# Editing a nanobody against ribosomal protein bS6

The target is bacterial small ribosomal subunit protein bS6: MRDYELVLLVSPDVGDEGFPATVERVSKFIQDRGGEIKNVDQWGRRRLAYQIRRFNEGFYAVTHFSLEPNEVRSLEGNLDLAEDILRHLVVRHEEVPPPPPRRERAPASAQADAPSGKE

Our starting nanobody, numbered sequentially along the chain, is: QVQLVESGGGLVQAGGSLRLSCAASGFTFIIYMDAWYRQAPGKEREWVAAIFISSGSTRYADSVKGRFTISRDNAKNTVYLQMNSLKPEDTAVYYCNVVALDPLLLLYDYWGQGTQVTVSA

Every structure and outcome here comes from computation, not from experiment.

## Design 1: p.Ser54Ile and p.Arg59Ala

Relative to the starting incumbent, p.Ser54Ile with p.Arg59Ala is predicted to strongly disfavor complex formation. In CDR2, Ile54 keeps serine's neighbors, target Asp41 and Val62, and adds Trp43. Ala59 touches target Val96 but cannot make arginine's hydrogen bonds to target His93. Losing those, or setting a greasy group beside an aspartate, could explain the drop.

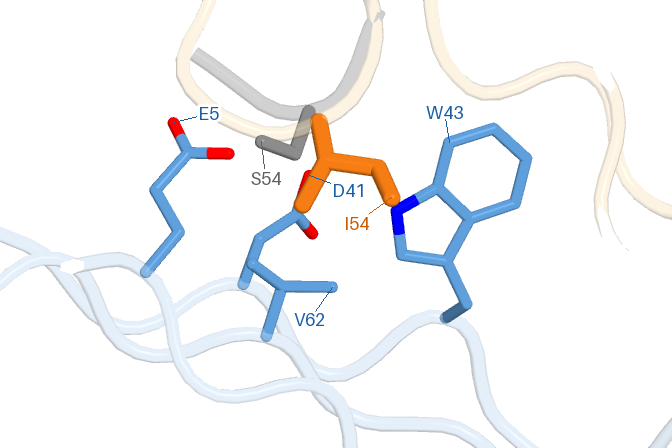
The edit p.Ser54Ile, old side chain gray and new orange, with target Glu5, Asp41, Trp43 and Val62 in blue. Throughout, dashed lines are the polar contacts of just the one model drawn; some don't hold up in repeat predictions, and the text doesn't count them.

## Design 2: p.Leu105Phe and p.Leu106Thr

All told, the p.Leu105Phe, p.Leu106Thr variant is predicted to bind no differently, so the incumbent stays. In CDR3, Phe105 keeps leucine's contacts with target Val7, Arg87, His88 and Leu89 and reaches Leu8, Leu9 and Tyr60. Binder position 106 has no lasting contact either way. Losses elsewhere, including binder Tyr32's hydrogen bond to target Glu5, may offset the extra packing.

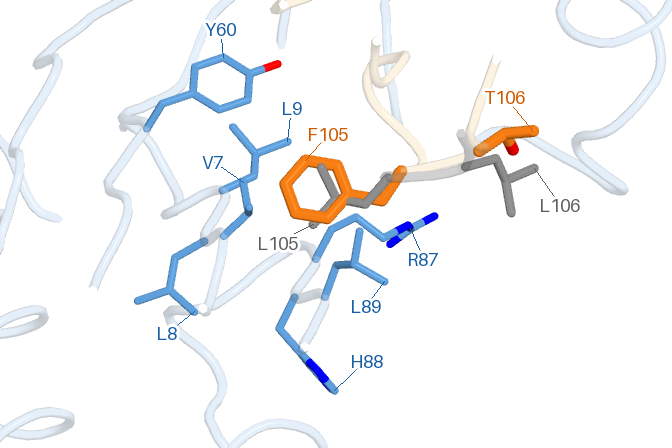
The edits p.Leu105Phe and p.Leu106Thr, with target Val7, Leu9, Tyr60 and Leu89.

## Design 3: p.Leu106Arg and p.Asp109Tyr

When p.Leu106Arg and p.Asp109Tyr are introduced, the modelled complex is tighter, and this becomes the incumbent. Binder Arg106 hydrogen-bonds to target Tyr50, where leucine had no stable partner. Binder position 109 moves from target Pro100 to Pro98, and aromatic rings generally sit well on proline. The pose also shifts, so we cannot divide the credit.

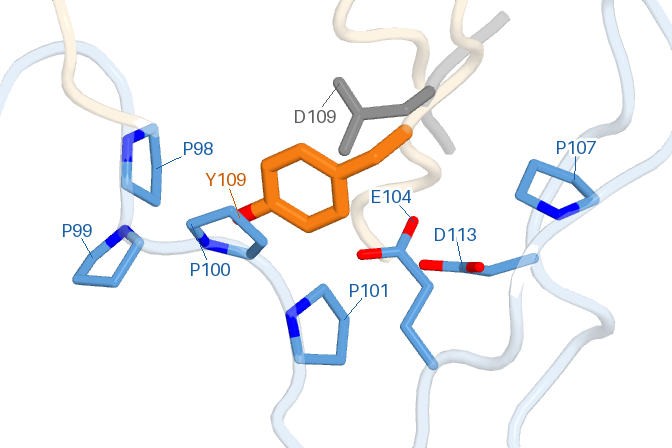
The edit p.Asp109Tyr, with target Pro98, Pro99, Pro100 and Pro101.

## Design 4: p.Leu105Glu and p.Arg106Gln

With p.Leu105Glu and p.Arg106Gln, predicted association deteriorates sharply. No reliable pose emerges, so we can reason only from the old contacts. Binder Leu105 lay against target Val7 and Leu89, where burying a carboxylate is probably costly. The arginine that bonded to target Tyr50 is gone too.

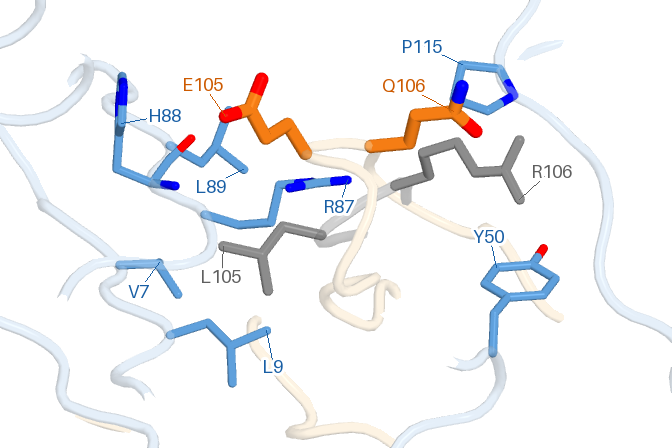
The edits p.Leu105Glu and p.Arg106Gln, with target Val7, Tyr50, Arg87 and Leu89.

## Design 5: p.Phe29Ala and p.Arg106Gly

For p.Phe29Ala with p.Arg106Gly, the computed verdict is a much looser binder than the incumbent. In CDR1, Ala29 loses phenylalanine's contact with target Ala49, while binder Gly106 gives up the Tyr50 bond and only grazes target Leu89. Both edits loosen the grip on one target loop, which may be why the pose shifts. New bonds from binder Tyr32 to the target backbone evidently do not compensate.

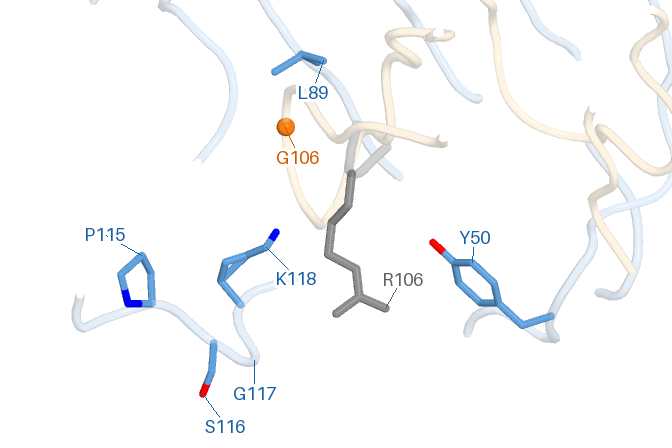
The edit p.Arg106Gly, with target Tyr50 and Leu89.

## Design 6: p.Leu104Glu and p.Leu105Asp

Relative to the incumbent, p.Leu104Glu with p.Leu105Asp is predicted to heavily disfavor complex formation. Again the binder cannot be placed with confidence. Its Leu104 covered target Tyr50, Ile52 and Arg87, next to the patch under Leu105. You might expect acids to suit that arginine, but the hydrophobic surface around it seems to matter more.

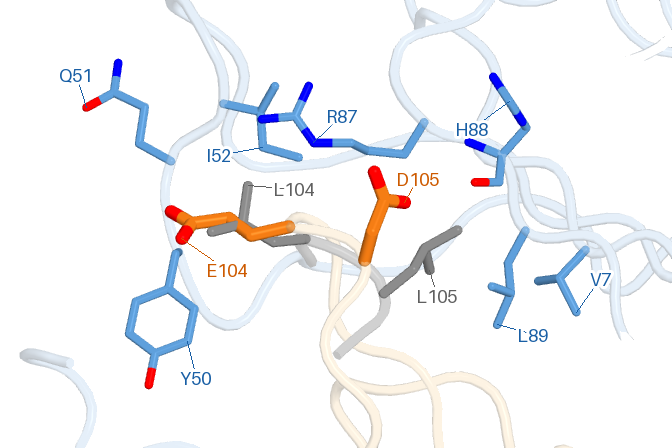
The edits p.Leu104Glu and p.Leu105Asp, with target Val7, Tyr50, Ile52, Arg87 and Leu89.

## Design 7: p.Ala35Trp and p.Tyr110Met

The p.Ala35Trp, p.Tyr110Met variant is expected to bind much more weakly. Binder Ala35 had no persistent contact, and tryptophan only brushes target Pro98. Binder Met110 loses tyrosine's contact with target Ala112. The pose moves, and binder Phe52 leaves target His93. Perhaps the bulky indole disturbs the seating.

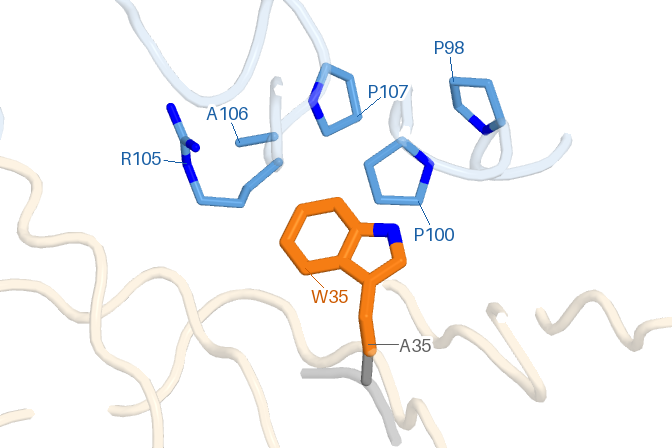
The edit p.Ala35Trp, with the old binder laid onto the new pose and target Pro98 and Pro100 drawn.

## Design 8: p.Ile30Glu and p.Leu107Arg

When p.Ile30Glu and p.Leu107Arg go in, the predicted complex is tighter, and we have a new incumbent. Binder Glu30 still rests on target Trp43 and Tyr60, as isoleucine did, and adds a salt bridge to Arg46. Binder Arg107 only skims target Leu89 and Val91, where leucine sat against Leu89. The salt bridge is the likelier contributor, though it is not tested alone.

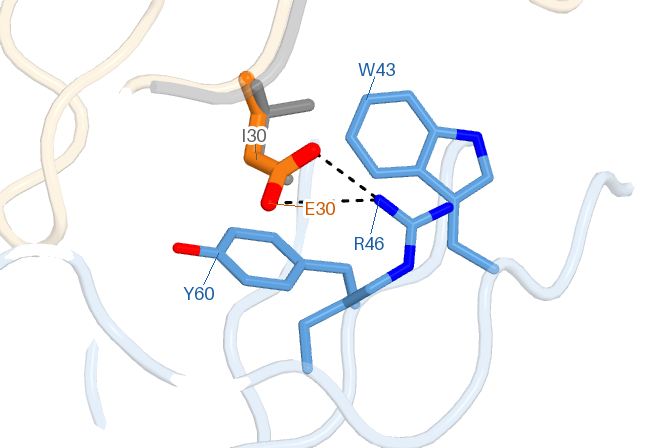
The edit p.Ile30Glu, with target Trp43, Arg46 and Tyr60.

## Design 9: p.Ile31Pro and p.Met33Glu

With p.Ile31Pro and p.Met33Glu, modelled association deteriorates, and the incumbent stays. Binder position 31 only grazes target Trp43, before and after. Binder Met33 lay against target Pro97, which glutamate hardly reaches. A charged group is plausibly a poor partner for that nonpolar ring.

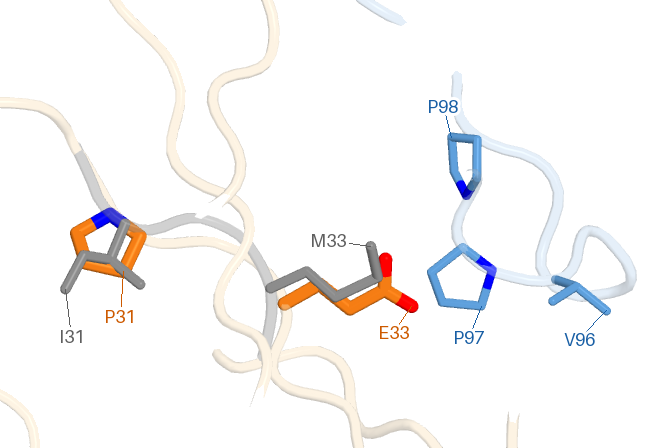
The edits p.Ile31Pro and p.Met33Glu, with target Val96, Pro97 and Pro98.

## Design 10: p.Ser55Arg and p.Tyr109Phe

The prediction for p.Ser55Arg with p.Tyr109Phe is a far looser binder. Binder Ser55 bonded to target Glu5 and touched His64, whereas arginine merely skirts Asn39 and Asp41. Next door, binder Ser54 loses its bonds to target Asp41 and Trp43, suggesting that a long side chain disrupts this polar network. Binder position 109 also trades target Pro98 for Asp113.

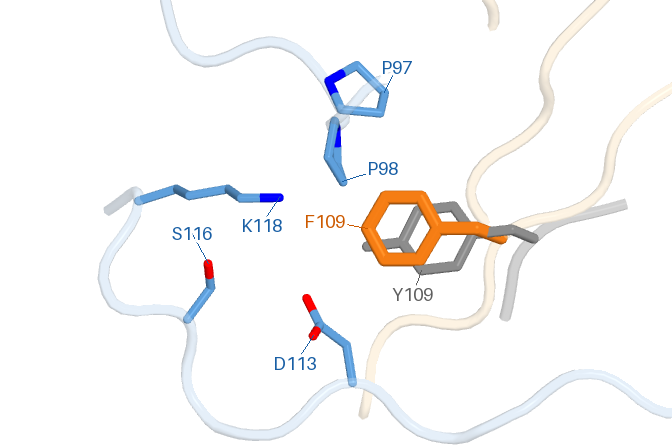
The edit p.Tyr109Phe, with target Pro97, Pro98 and Asp113.

## Design 11: p.Glu30Leu and p.Asp102Tyr

Relative to the incumbent, p.Glu30Leu with p.Asp102Tyr greatly disfavors the modelled complex. Binder Leu30 keeps target Trp43 but loses Tyr60 and the Arg46 salt bridge. Binder Tyr102 meets target Ala49 and Tyr60, abandoning aspartate's hydrogen bond to Tyr50. Nonpolar contact apparently cannot replace these polar pairings.

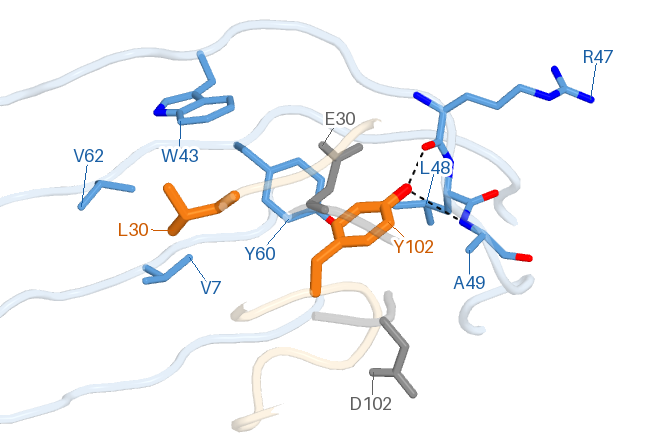
The edits p.Glu30Leu and p.Asp102Tyr, with target Trp43, Ala49 and Tyr60.

## Design 12: p.Phe52His and p.Tyr108Thr

All told, the p.Phe52His, p.Tyr108Thr variant is predicted to bind more weakly. Binder Phe52 lay against target Glu5 and His93. Histidine bonds to Glu5 and touches Val96, but leaves His93. Binder Ser55 loses its own Glu5 bond, so we may simply be swapping donors. Binder Thr108, meanwhile, drops tyrosine's contacts with target Ala114 and Pro115.

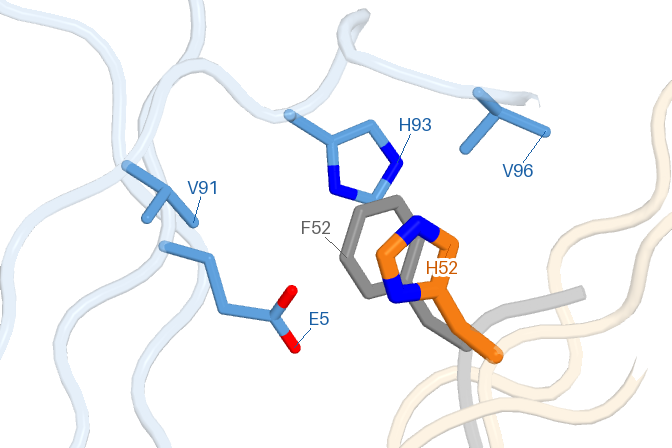
The edit p.Phe52His, with target Glu5, Val91, His93 and Val96.

## Design 13: p.Thr28Met and p.Phe29Tyr

When p.Thr28Met and p.Phe29Tyr are introduced, the computed complex is about as tight, and the incumbent stays. Binder position 28 only brushes target Ala49 either way. Binder Tyr29 loses target Asp113 but still rests on Ala49, so either aromatic ring seems to serve.

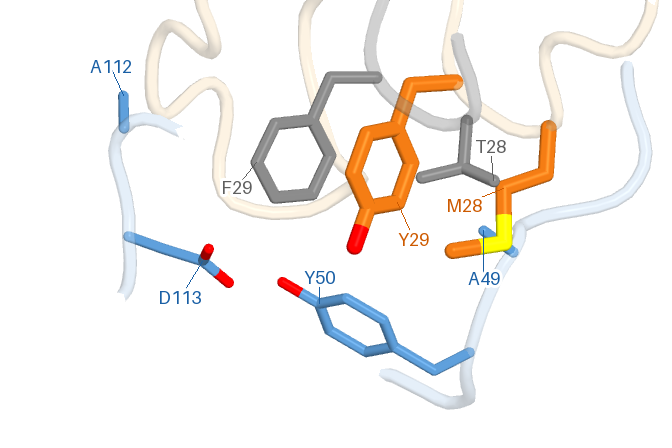
The edits p.Thr28Met and p.Phe29Tyr, with target Ala49, Tyr50 and Asp113.

## Design 14: p.Asp102Asn and p.Arg107Leu

With p.Asp102Asn and p.Arg107Leu, predicted association declines. Binder Leu107 regains its contact with target Leu89. Binder Asn102 keeps the hydrogen bond to target Tyr50 but no longer packs against it, and binder Arg106 loses its Tyr50 bond. Aspartate's charge may help organize this cluster, though the reversal at 107 could also matter.

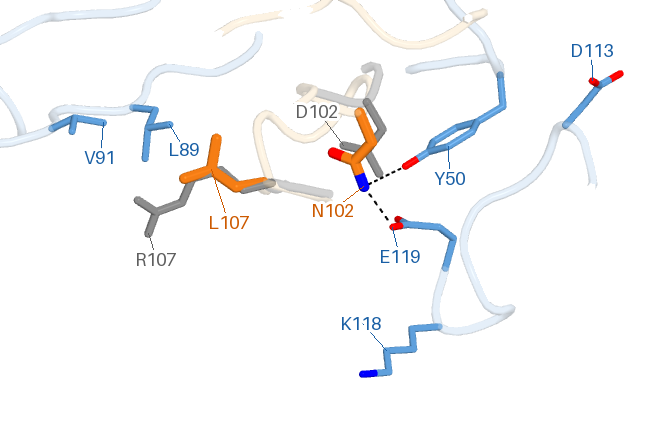
The edits p.Asp102Asn and p.Arg107Leu, with target Tyr50, Leu89 and Val91.

## Design 15: p.Ile31Pro and p.Tyr32Phe

For p.Ile31Pro with p.Tyr32Phe, the computed verdict is a tighter binder, which becomes the incumbent. Binder Pro31 still hardly meets target Trp43. Binder Tyr32 had already lost its bond to target Glu5 and lay only on Val91, while phenylalanine covers Glu5, Val7 and Val91. Shedding the hydroxyl may let the ring settle, and binder Ser57 gains a bond to target His64. Proline's presence here also points to p.Met33Glu as the likelier liability in design 9.

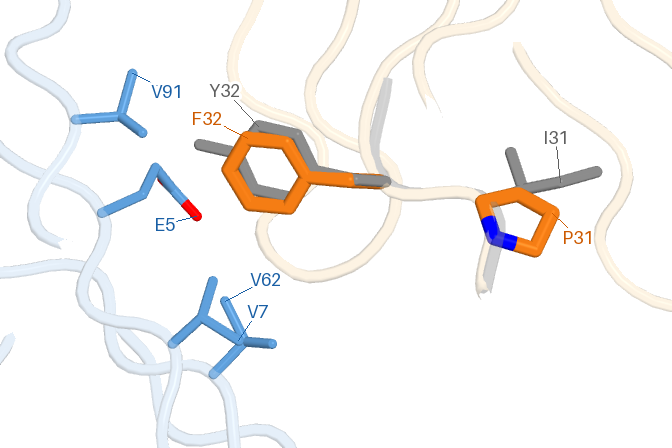
The edits p.Ile31Pro and p.Tyr32Phe, with target Glu5, Val7, Val62 and Val91.

## Design 16: p.Tyr108His and p.Tyr110Val

Relative to the incumbent, p.Tyr108His with p.Tyr110Val leaves predicted complex formation essentially unaffected, and neither is kept. Binder position 108 now has no lasting contact with either side chain, and Val110 loses tyrosine's contact with target Ser109. These contacts with the target's tail seem to count for little.

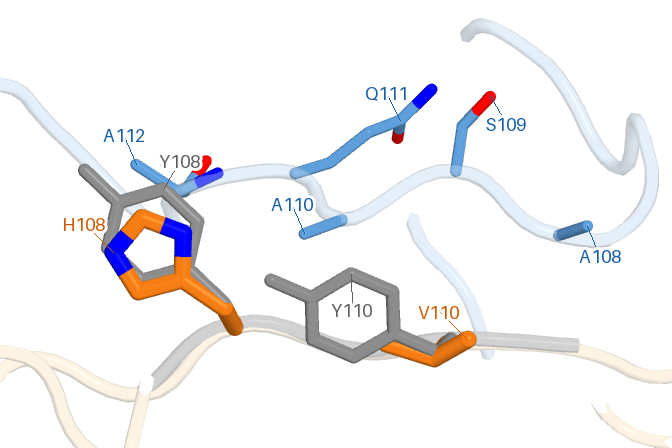
The edits p.Tyr108His and p.Tyr110Val, with target Ala108, Ser109 and Ala110.

## Design 17: p.Phe52Tyr and p.Leu105Tyr

All told, the p.Phe52Tyr, p.Leu105Tyr variant is expected to bind far more weakly. No dependable pose is found. Binder Phe52 sat among target Glu5, Val91, His93 and Val96, and binder Leu105 on the Val7 and Leu89 patch. Phenylalanine was tolerated at 105, so a poorly accommodated hydroxyl at either site is a reasonable suspect.

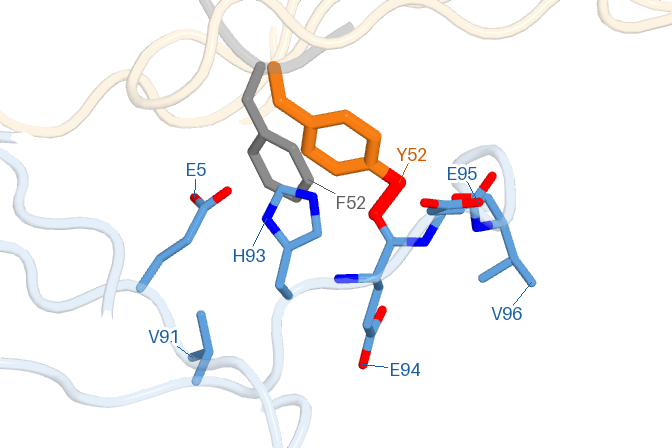
The edit p.Phe52Tyr, with target Glu5, Val91, His93 and Val96.

## What bS6 wants from a binder

The best overall is design 15, carrying p.Ile30Glu, p.Ile31Pro, p.Tyr32Phe, p.Leu106Arg, p.Leu107Arg and p.Asp109Tyr. It is predicted to bind far better than the start, with a confidently modelled interface.

Its sequence is: QVQLVESGGGLVQAGGSLRLSCAASGFTFEPFMDAWYRQAPGKEREWVAAIFISSGSTRYADSVKGRFTISRDNAKNTVYLQMNSLKPEDTAVYYCNVVALDPLLRRYYYWGQGTQVTVSA

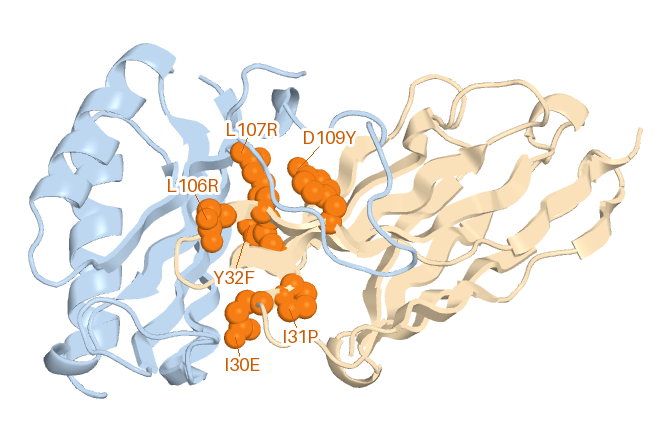
The whole final complex, target pale blue and binder pale orange, with side chains that differ from the start as orange spheres.

Because the edits came in pairs, each preference is an inference. The predictions favor a hydrophobic center on the target's strands around Val7, Leu89 and Val91: phenylalanine at binder 32 and 52, and leucine at 101 and 105, with phenylalanine tolerated at 105. Against the target loop holding Ala49, Tyr50 and Ile52, they favor an aromatic at binder 29, Pro103 and Leu104, with binder Asp102 and Arg106 bonding to that tyrosine.

Around the rim, they favor binder Glu30 opposite target Arg46, small serines at 54 and 55 facing target Asp41 and Glu5, and binder Arg59 bonded to target His93. Binder Met33 and Tyr109 suit the target's prolines.

The predictions argue against acids at binder 33, 104 and 105, bulk at 35, 54 and 55, tyrosine at 52 and 105 together, and giving up the polar pairings with target Arg46, Tyr50 and His93.